Designing a minibinder against a FixH family protein

A phenylalanine sits on one strand of this target, next to a valine and an isoleucine that make the stretch distinctly hydrophobic. The target is a FixH family protein from Cypionkella, possibly a single domain of it, and the binder is a helical miniprotein of 75 residues. Every structure and binding change described here comes from a computational model, and none has been observed in an experiment.

Target sequence: MNIKHPARSFVLAQALTLAATFGALAAPEDYTFKIIGSELHQGAGAAITVSPTDLRTNAPASDAVIFTTRLDMAPEGMEGMTTPVEAVASGIPGQYQFKADLAMAGDWRFQIAAKVQGEAETVQGELILGVKP

Starting binder: MSEEEREEAKAELRELRAEMAPKMSNSELRVIPEKEFNAIEAEIRRRFESGDIDIDDMSDYEKLIYIFFLEELLA

That phenylalanine is the target's Phe67. In the starting model, a binder loop lies along its strand, with Arg30 and Ile32 making backbone hydrogen bonds to the target's Ile66. From the binder's second helix, Glu34 hydrogen-bonds to the target's Thr68, and Phe37 rests against Phe67 and Lys115. The third helix covers the target's Val65 and its stretch from Lys115 to Gly118. Each round mutates the binder and is compared with the best design so far.

Round 1. F69R and E71D both change the third helix. Phe69 has no steady contact with the target, while Glu71 packs against the target's Gln117 and hydrogen-bonds to the backbone of Gly118. The pair is predicted to destabilize the complex severely and is dropped. The model cannot place this variant with confidence, and the round cannot separate the effect of replacing an aromatic ring with a charge from that of shortening an acid.

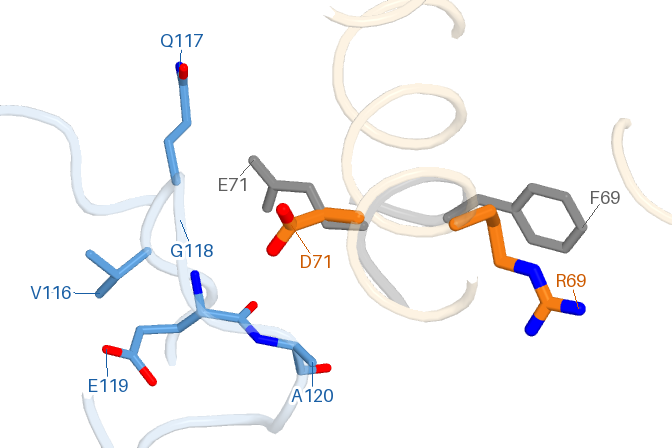
E71D and F69R laid onto the earlier pose near target residues Val116 to Ala120, with old side chains in gray, new ones in orange and target residues in blue. These views use one predicted model apiece and draw its polar contacts as dashes; only those that persist from model to model count as bonds in the text.

Round 2. K10R exchanges one positive side chain for another in the first helix, where Lys10 makes no lasting target contact. The score is essentially unchanged, and lysine stays. Arg10 also finds no steady partner. The pose shifts and the binder's Val31 reaches the target's Phe98, to no net benefit.

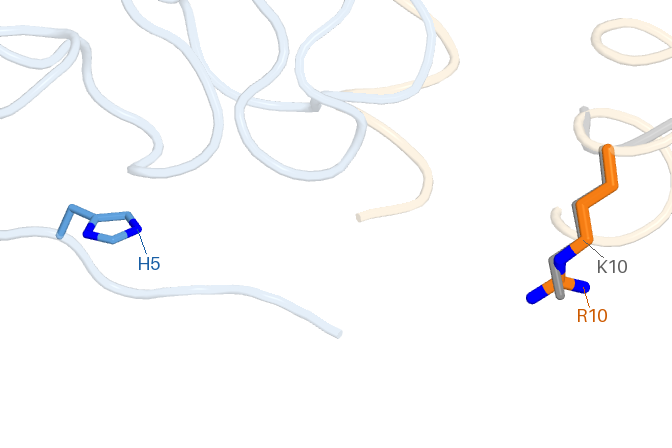
K10R, with the target's His5.

Round 3. R17V replaces a first-helix arginine that only brushes the target's Gln117 and Gly118. The result is a large predicted loss, so Arg17 remains. No reliable pose emerges, and such light contact hardly explains the damage. Valine is short, branched and a poor helix former, so it may disturb the binder's own structure.

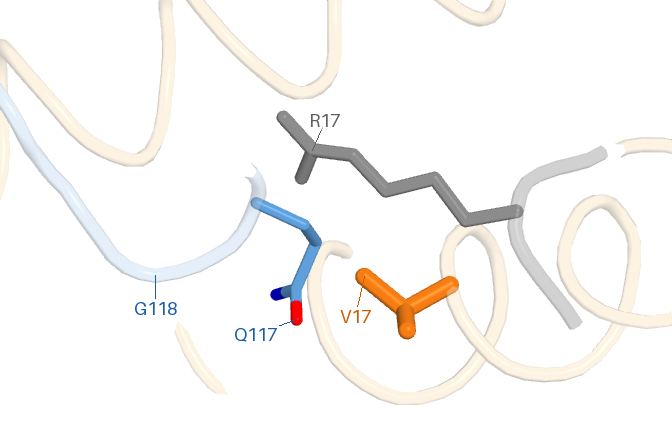
R17V, with the target's Gln117 and Gly118.

Round 4. E71I puts a hydrophobic side chain in place of the glutamate that meets the target's Gln117 and Gly118. The variant is inferior by the score and is discarded. Its placement is uncertain, but isoleucine has no side-chain oxygen to accept a hydrogen bond from the Gly118 backbone, a plausible cause.

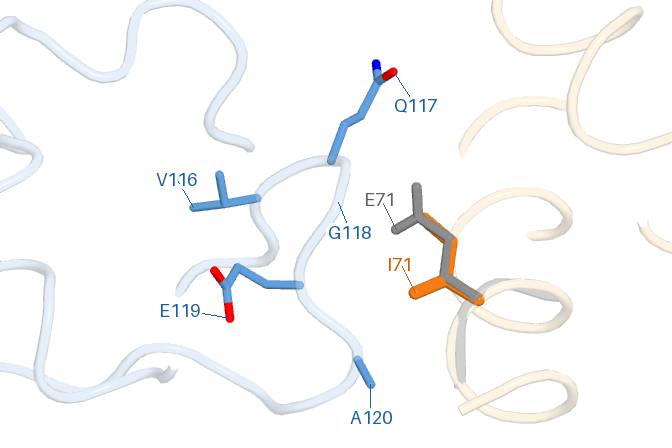
E71I laid onto the earlier pose, with target residues Val116 to Ala120.

Round 5. E71D, alone this time, shortens that same glutamate by one carbon. It is predicted to strengthen binding and becomes the best design so far. Asp71 keeps the hydrogen bond to the Gly118 backbone and packs against Gly118 instead of Gln117, while the binder's Ser27 comes to rest on the target's Ala89. The shorter acid may let the helix sit closer to the target's loop. The result also points to F69R as the likely trouble in round 1.

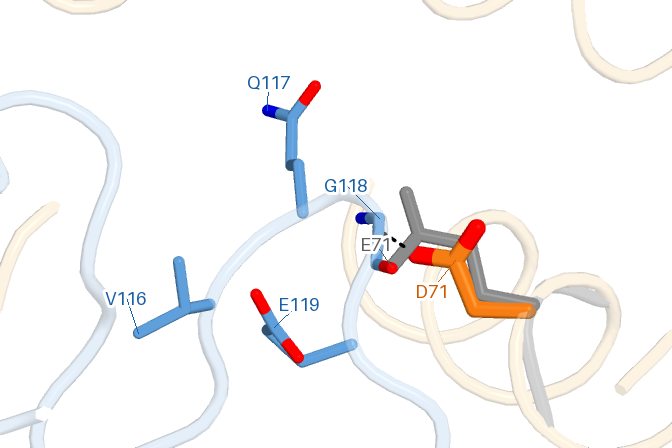
E71D, with the old binder laid onto the new pose and target residues Val116 to Glu119.

Round 6. M24F and D71Y introduce aromatic rings. Met24, in the first helix, lies against the target's Asp63, and Asp71 holds the Gly118 backbone. The predicted effect is strongly negative, and neither is kept. There is no trustworthy pose to inspect. Tyrosine may be too bulky for a spot that suits a small acid, though Phe24 could also be responsible.

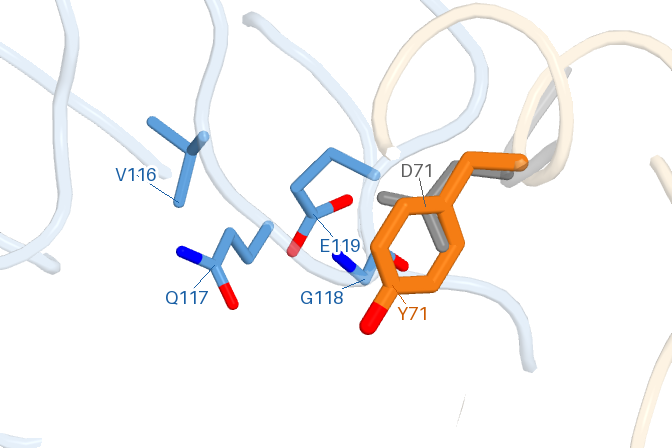
D71Y laid onto the earlier pose, with target residues Val116 to Glu119.

Round 7. S25I enlarges a first-helix serine that has no regular contact with the target. The mutation is predicted to weaken binding, so serine stays. Ile25 gains no steady contact either, but the pose moves and the binder's Arg30 adds hydrogen bonds to the backbone of the target's Ile92 and Gln95. These do not explain a loss. Perhaps a branched side chain fits poorly where the helix gives way to the loop.

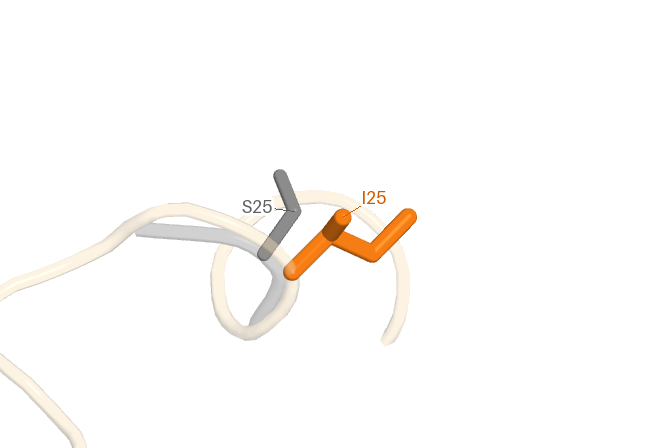
S25I, with no target residue close enough to be drawn.

Round 8. S27P changes a loop serine that lies against the target's Ala89 and Ser90, and N38Y changes a second-helix asparagine with no steady target contact. Together they bring a predicted gain, and both join Asp71 in the best design so far. In a shifted pose, Pro27 packs on Ala89 and Tyr38 on the target's Phe67. Proline may stiffen the loop, and tyrosine gives Phe67 another aromatic neighbor beside the binder's Phe37. Either or both could account for the gain.

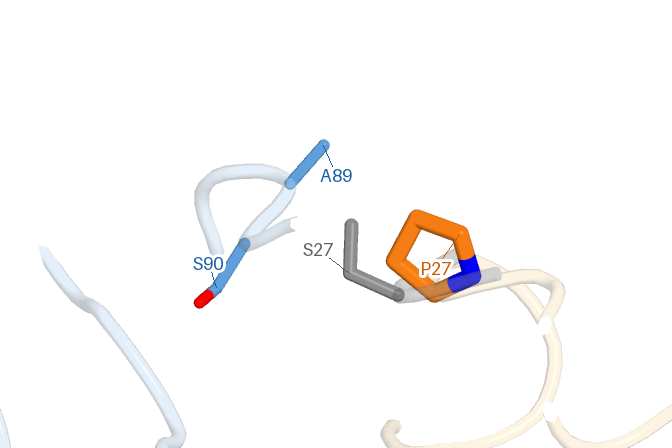
S27P, with the target's Ala89 and Ser90.

Round 9. S25I returns together with F69E, at positions where neither old residue steadily touches the target. This combination is inferior by the score and is set aside. As the pose shifts, Ile25 meets the target's Gly91 and Glu69 grazes its Leu16. The binder's Phe48 and Leu73 also pick up the target's Leu12 and Ala15. More contacts need not mean a better complex, and since S25I was unfavorable alone, the share of F69E is unclear.

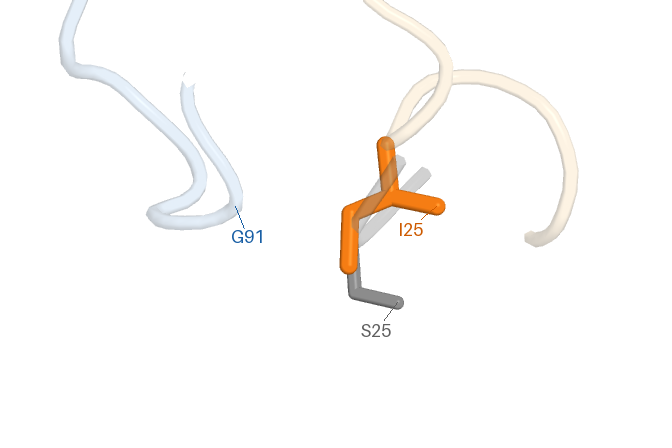
S25I, with the target's Gly91.

Round 10. L13K and F69E put charges in place of hydrophobic residues in the first and third helices, neither of which has a stable target contact. The pair is predicted to destabilize the complex and is not kept. The new side chains stay off the target too, although the pose changes and the binder's Arg17 now packs against and hydrogen-bonds to the target's Gln117. Leu13 and Phe69 may help hold the binder's helices together, a job charged residues do poorly.

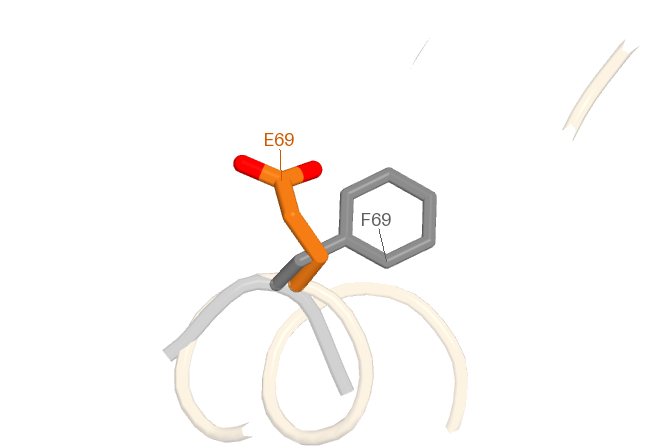
F69E, with the old binder laid onto the new pose and no target residue close enough to be drawn.

Round 11. A9L and R45K alter the first and second helices, at positions without lasting target contacts. The predicted effect is neutral, and the best design so far stands. Neither Leu9 nor Lys45 engages the target steadily, which fits the lack of change.

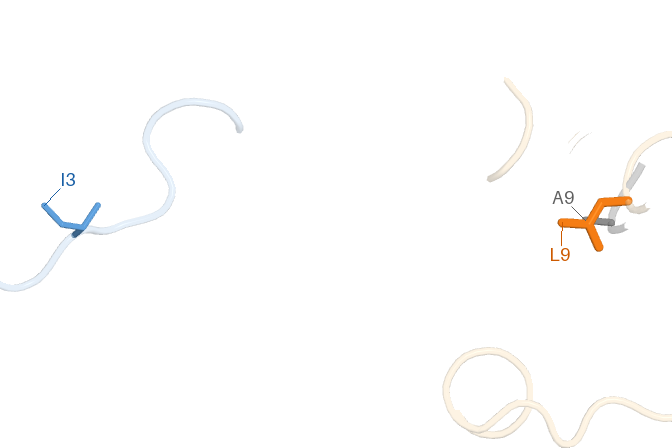
A9L, with the target's Ile3.

Round 12. K10E reverses the charge of Lys10, which still has no steady target partner. The score hardly moves, and lysine is retained. Glu10 finds no partner either, despite a shift in pose. Taken with round 2, this suggests that the sign of the charge matters little here.

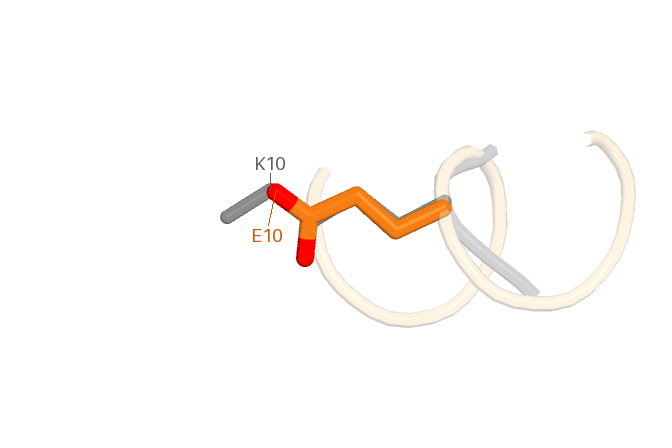
K10E, with the old binder laid onto the new pose and no target residue close enough to be drawn.

Round 13. V31F enlarges a loop valine that now nestles against the target's Ile66, Ala87 and Phe98, while E72V replaces a third-helix glutamate that skims Ala120. A predicted loss follows, and both are dropped. Phe31 keeps the valine's partners, and Val72 packs on Ala120. The pose shifts: the binder's Arg30 bonds to the target's Gln95 backbone, and Glu34 gains packing on Phe67 but loses its hydrogen bond to Thr68. The larger ring may push the loop out of place, though E72V cannot be excluded.

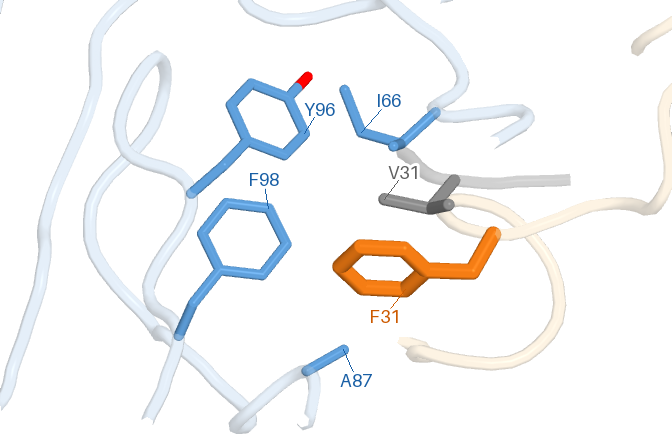
V31F, with the target's Ile66, Ala87, Tyr96 and Phe98.

Round 14. F68L removes the third-helix ring that lies across the target's Val65, Lys115, Val116 and Gln117. It is predicted to weaken binding sharply, so Phe68 stays. Leu68 loses Val116 while retaining the other partners. New contacts from the binder's Arg30 to the target's Gln95 backbone and from Asp71 to Gln117 do not compensate. Leucine is hydrophobic too, so the size and flat shape of the ring probably matter.

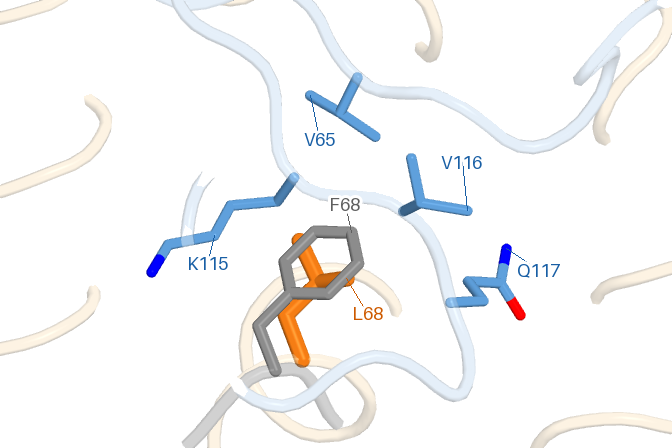
F68L, with the target's Val65, Lys115, Val116 and Gln117.

Round 15. I55V trims a methyl group from a loop isoleucine with no steady target contact. Predicted binding is about the same, and the mutation is not adopted. Val55 likewise stays off the target, as expected for a conservative swap outside the interface.

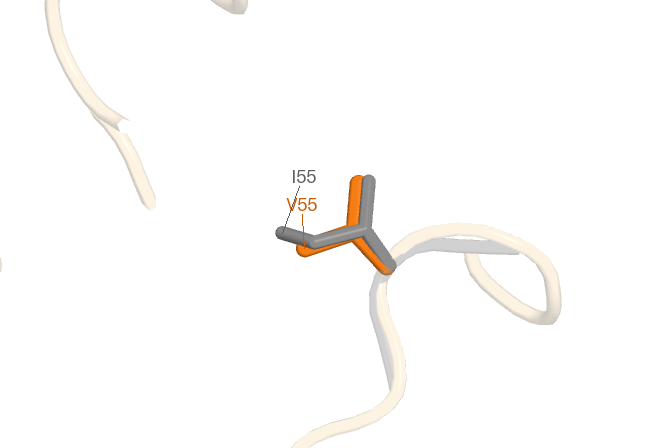
I55V, with the old binder laid onto the new pose and no target residue close enough to be drawn.

Round 16. R30K is paired with E49F. Arg30 pairs its backbone with the target's Ile66, hydrogen-bonds to the Ser90 backbone and packs on Tyr96, whereas Glu49 in the second helix has no steady target contact. The variant is level by the score and is not carried forward. Lys30 preserves those interactions and adds bonds to the backbone of Ile92 and Gln95, while Phe49 stays off the target. Either long, positive side chain seems able to serve these backbone carbonyls.

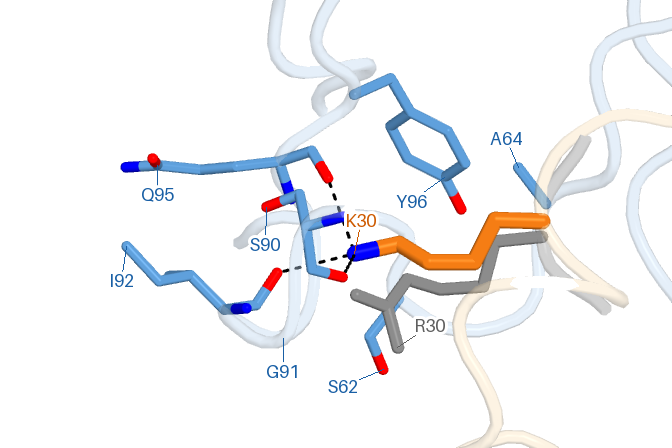
R30K, with the target's Ser62, Ala64, Ser90, Gly91, Ile92, Gln95 and Tyr96.

Round 17. P27K replaces the loop proline that rests on the target's Ala89. The predicted effect is negative, and proline remains. Lys27 still packs on Ala89, but the pose shifts. With the partner unchanged, greater loop flexibility is a reasonable explanation, although this does not settle which mutation helped in round 8.

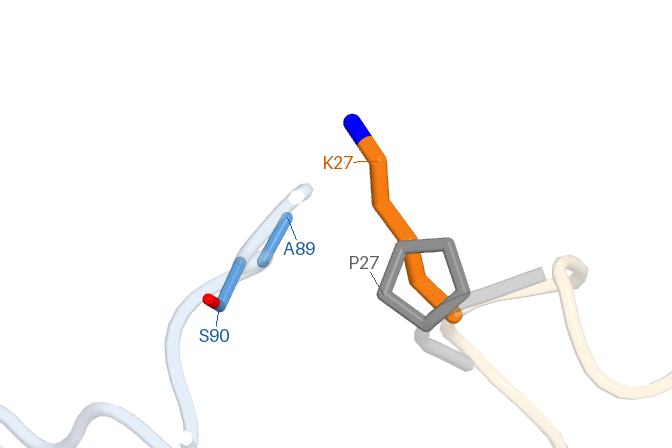
P27K, with the target's Ala89 and Ser90.

Round 18. R17N puts a small polar residue in place of the arginine at the fringe of the target's Gln117 and Gly118. The variant is far inferior by the score and is discarded. Asn17 only grazes Gln117, too small a contact change to explain the result. Like valine, asparagine is shorter than arginine, uncharged and less suited to a helix, so any of these differences could matter.

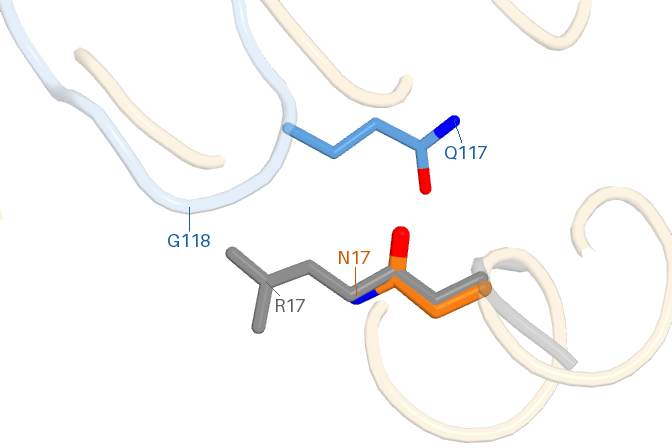
R17N, with the target's Gln117 and Gly118.

The best design overall is the one from round 8, carrying S27P, N38Y and E71D. It is far superior to the start by the score, and its interface is predicted with confidence.

Final binder: MSEEEREEAKAELRELRAEMAPKMSNPELRVIPEKEFYAIEAEIRRRFESGDIDIDDMSDYEKLIYIFFLDELLA

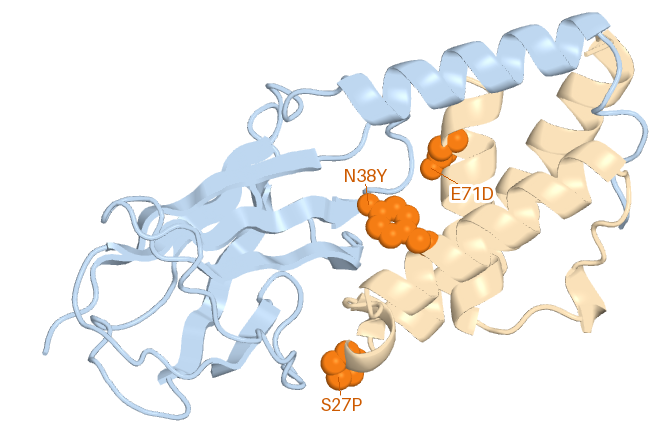
The final complex, with the target in pale blue, the binder in pale orange and the side chains that differ from the start as orange spheres.

For this target, the predictions favor a binder loop whose backbone pairs with the target's Ile66 through positions 30 and 32. Along that loop, they favor proline over lysine at 27, a long positive side chain at 30, and compact hydrophobic residues at 31 and 32 against the target's Ala87, Phe98 and Val65. In the best model, the binder's Glu34 hydrogen-bonds to the target's Thr68, and aromatic rings at 37 and 38 cover Phe67. On the third helix, Ile67 rests on the target's Gln117, and the clearest preferences are for phenylalanine at 68 and a short acid at 71 to meet the Gly118 backbone.

The predictions disfavor leucine at the binder's position 68, isoleucine at 71 or 25, and valine or asparagine in place of Arg17. Charges at 13 and 69 and rings at 24, 31 and 71 also look risky, though they were tested only in combination. A residue that hardly touches the target can still matter, and an added contact is no guarantee of stronger predicted binding.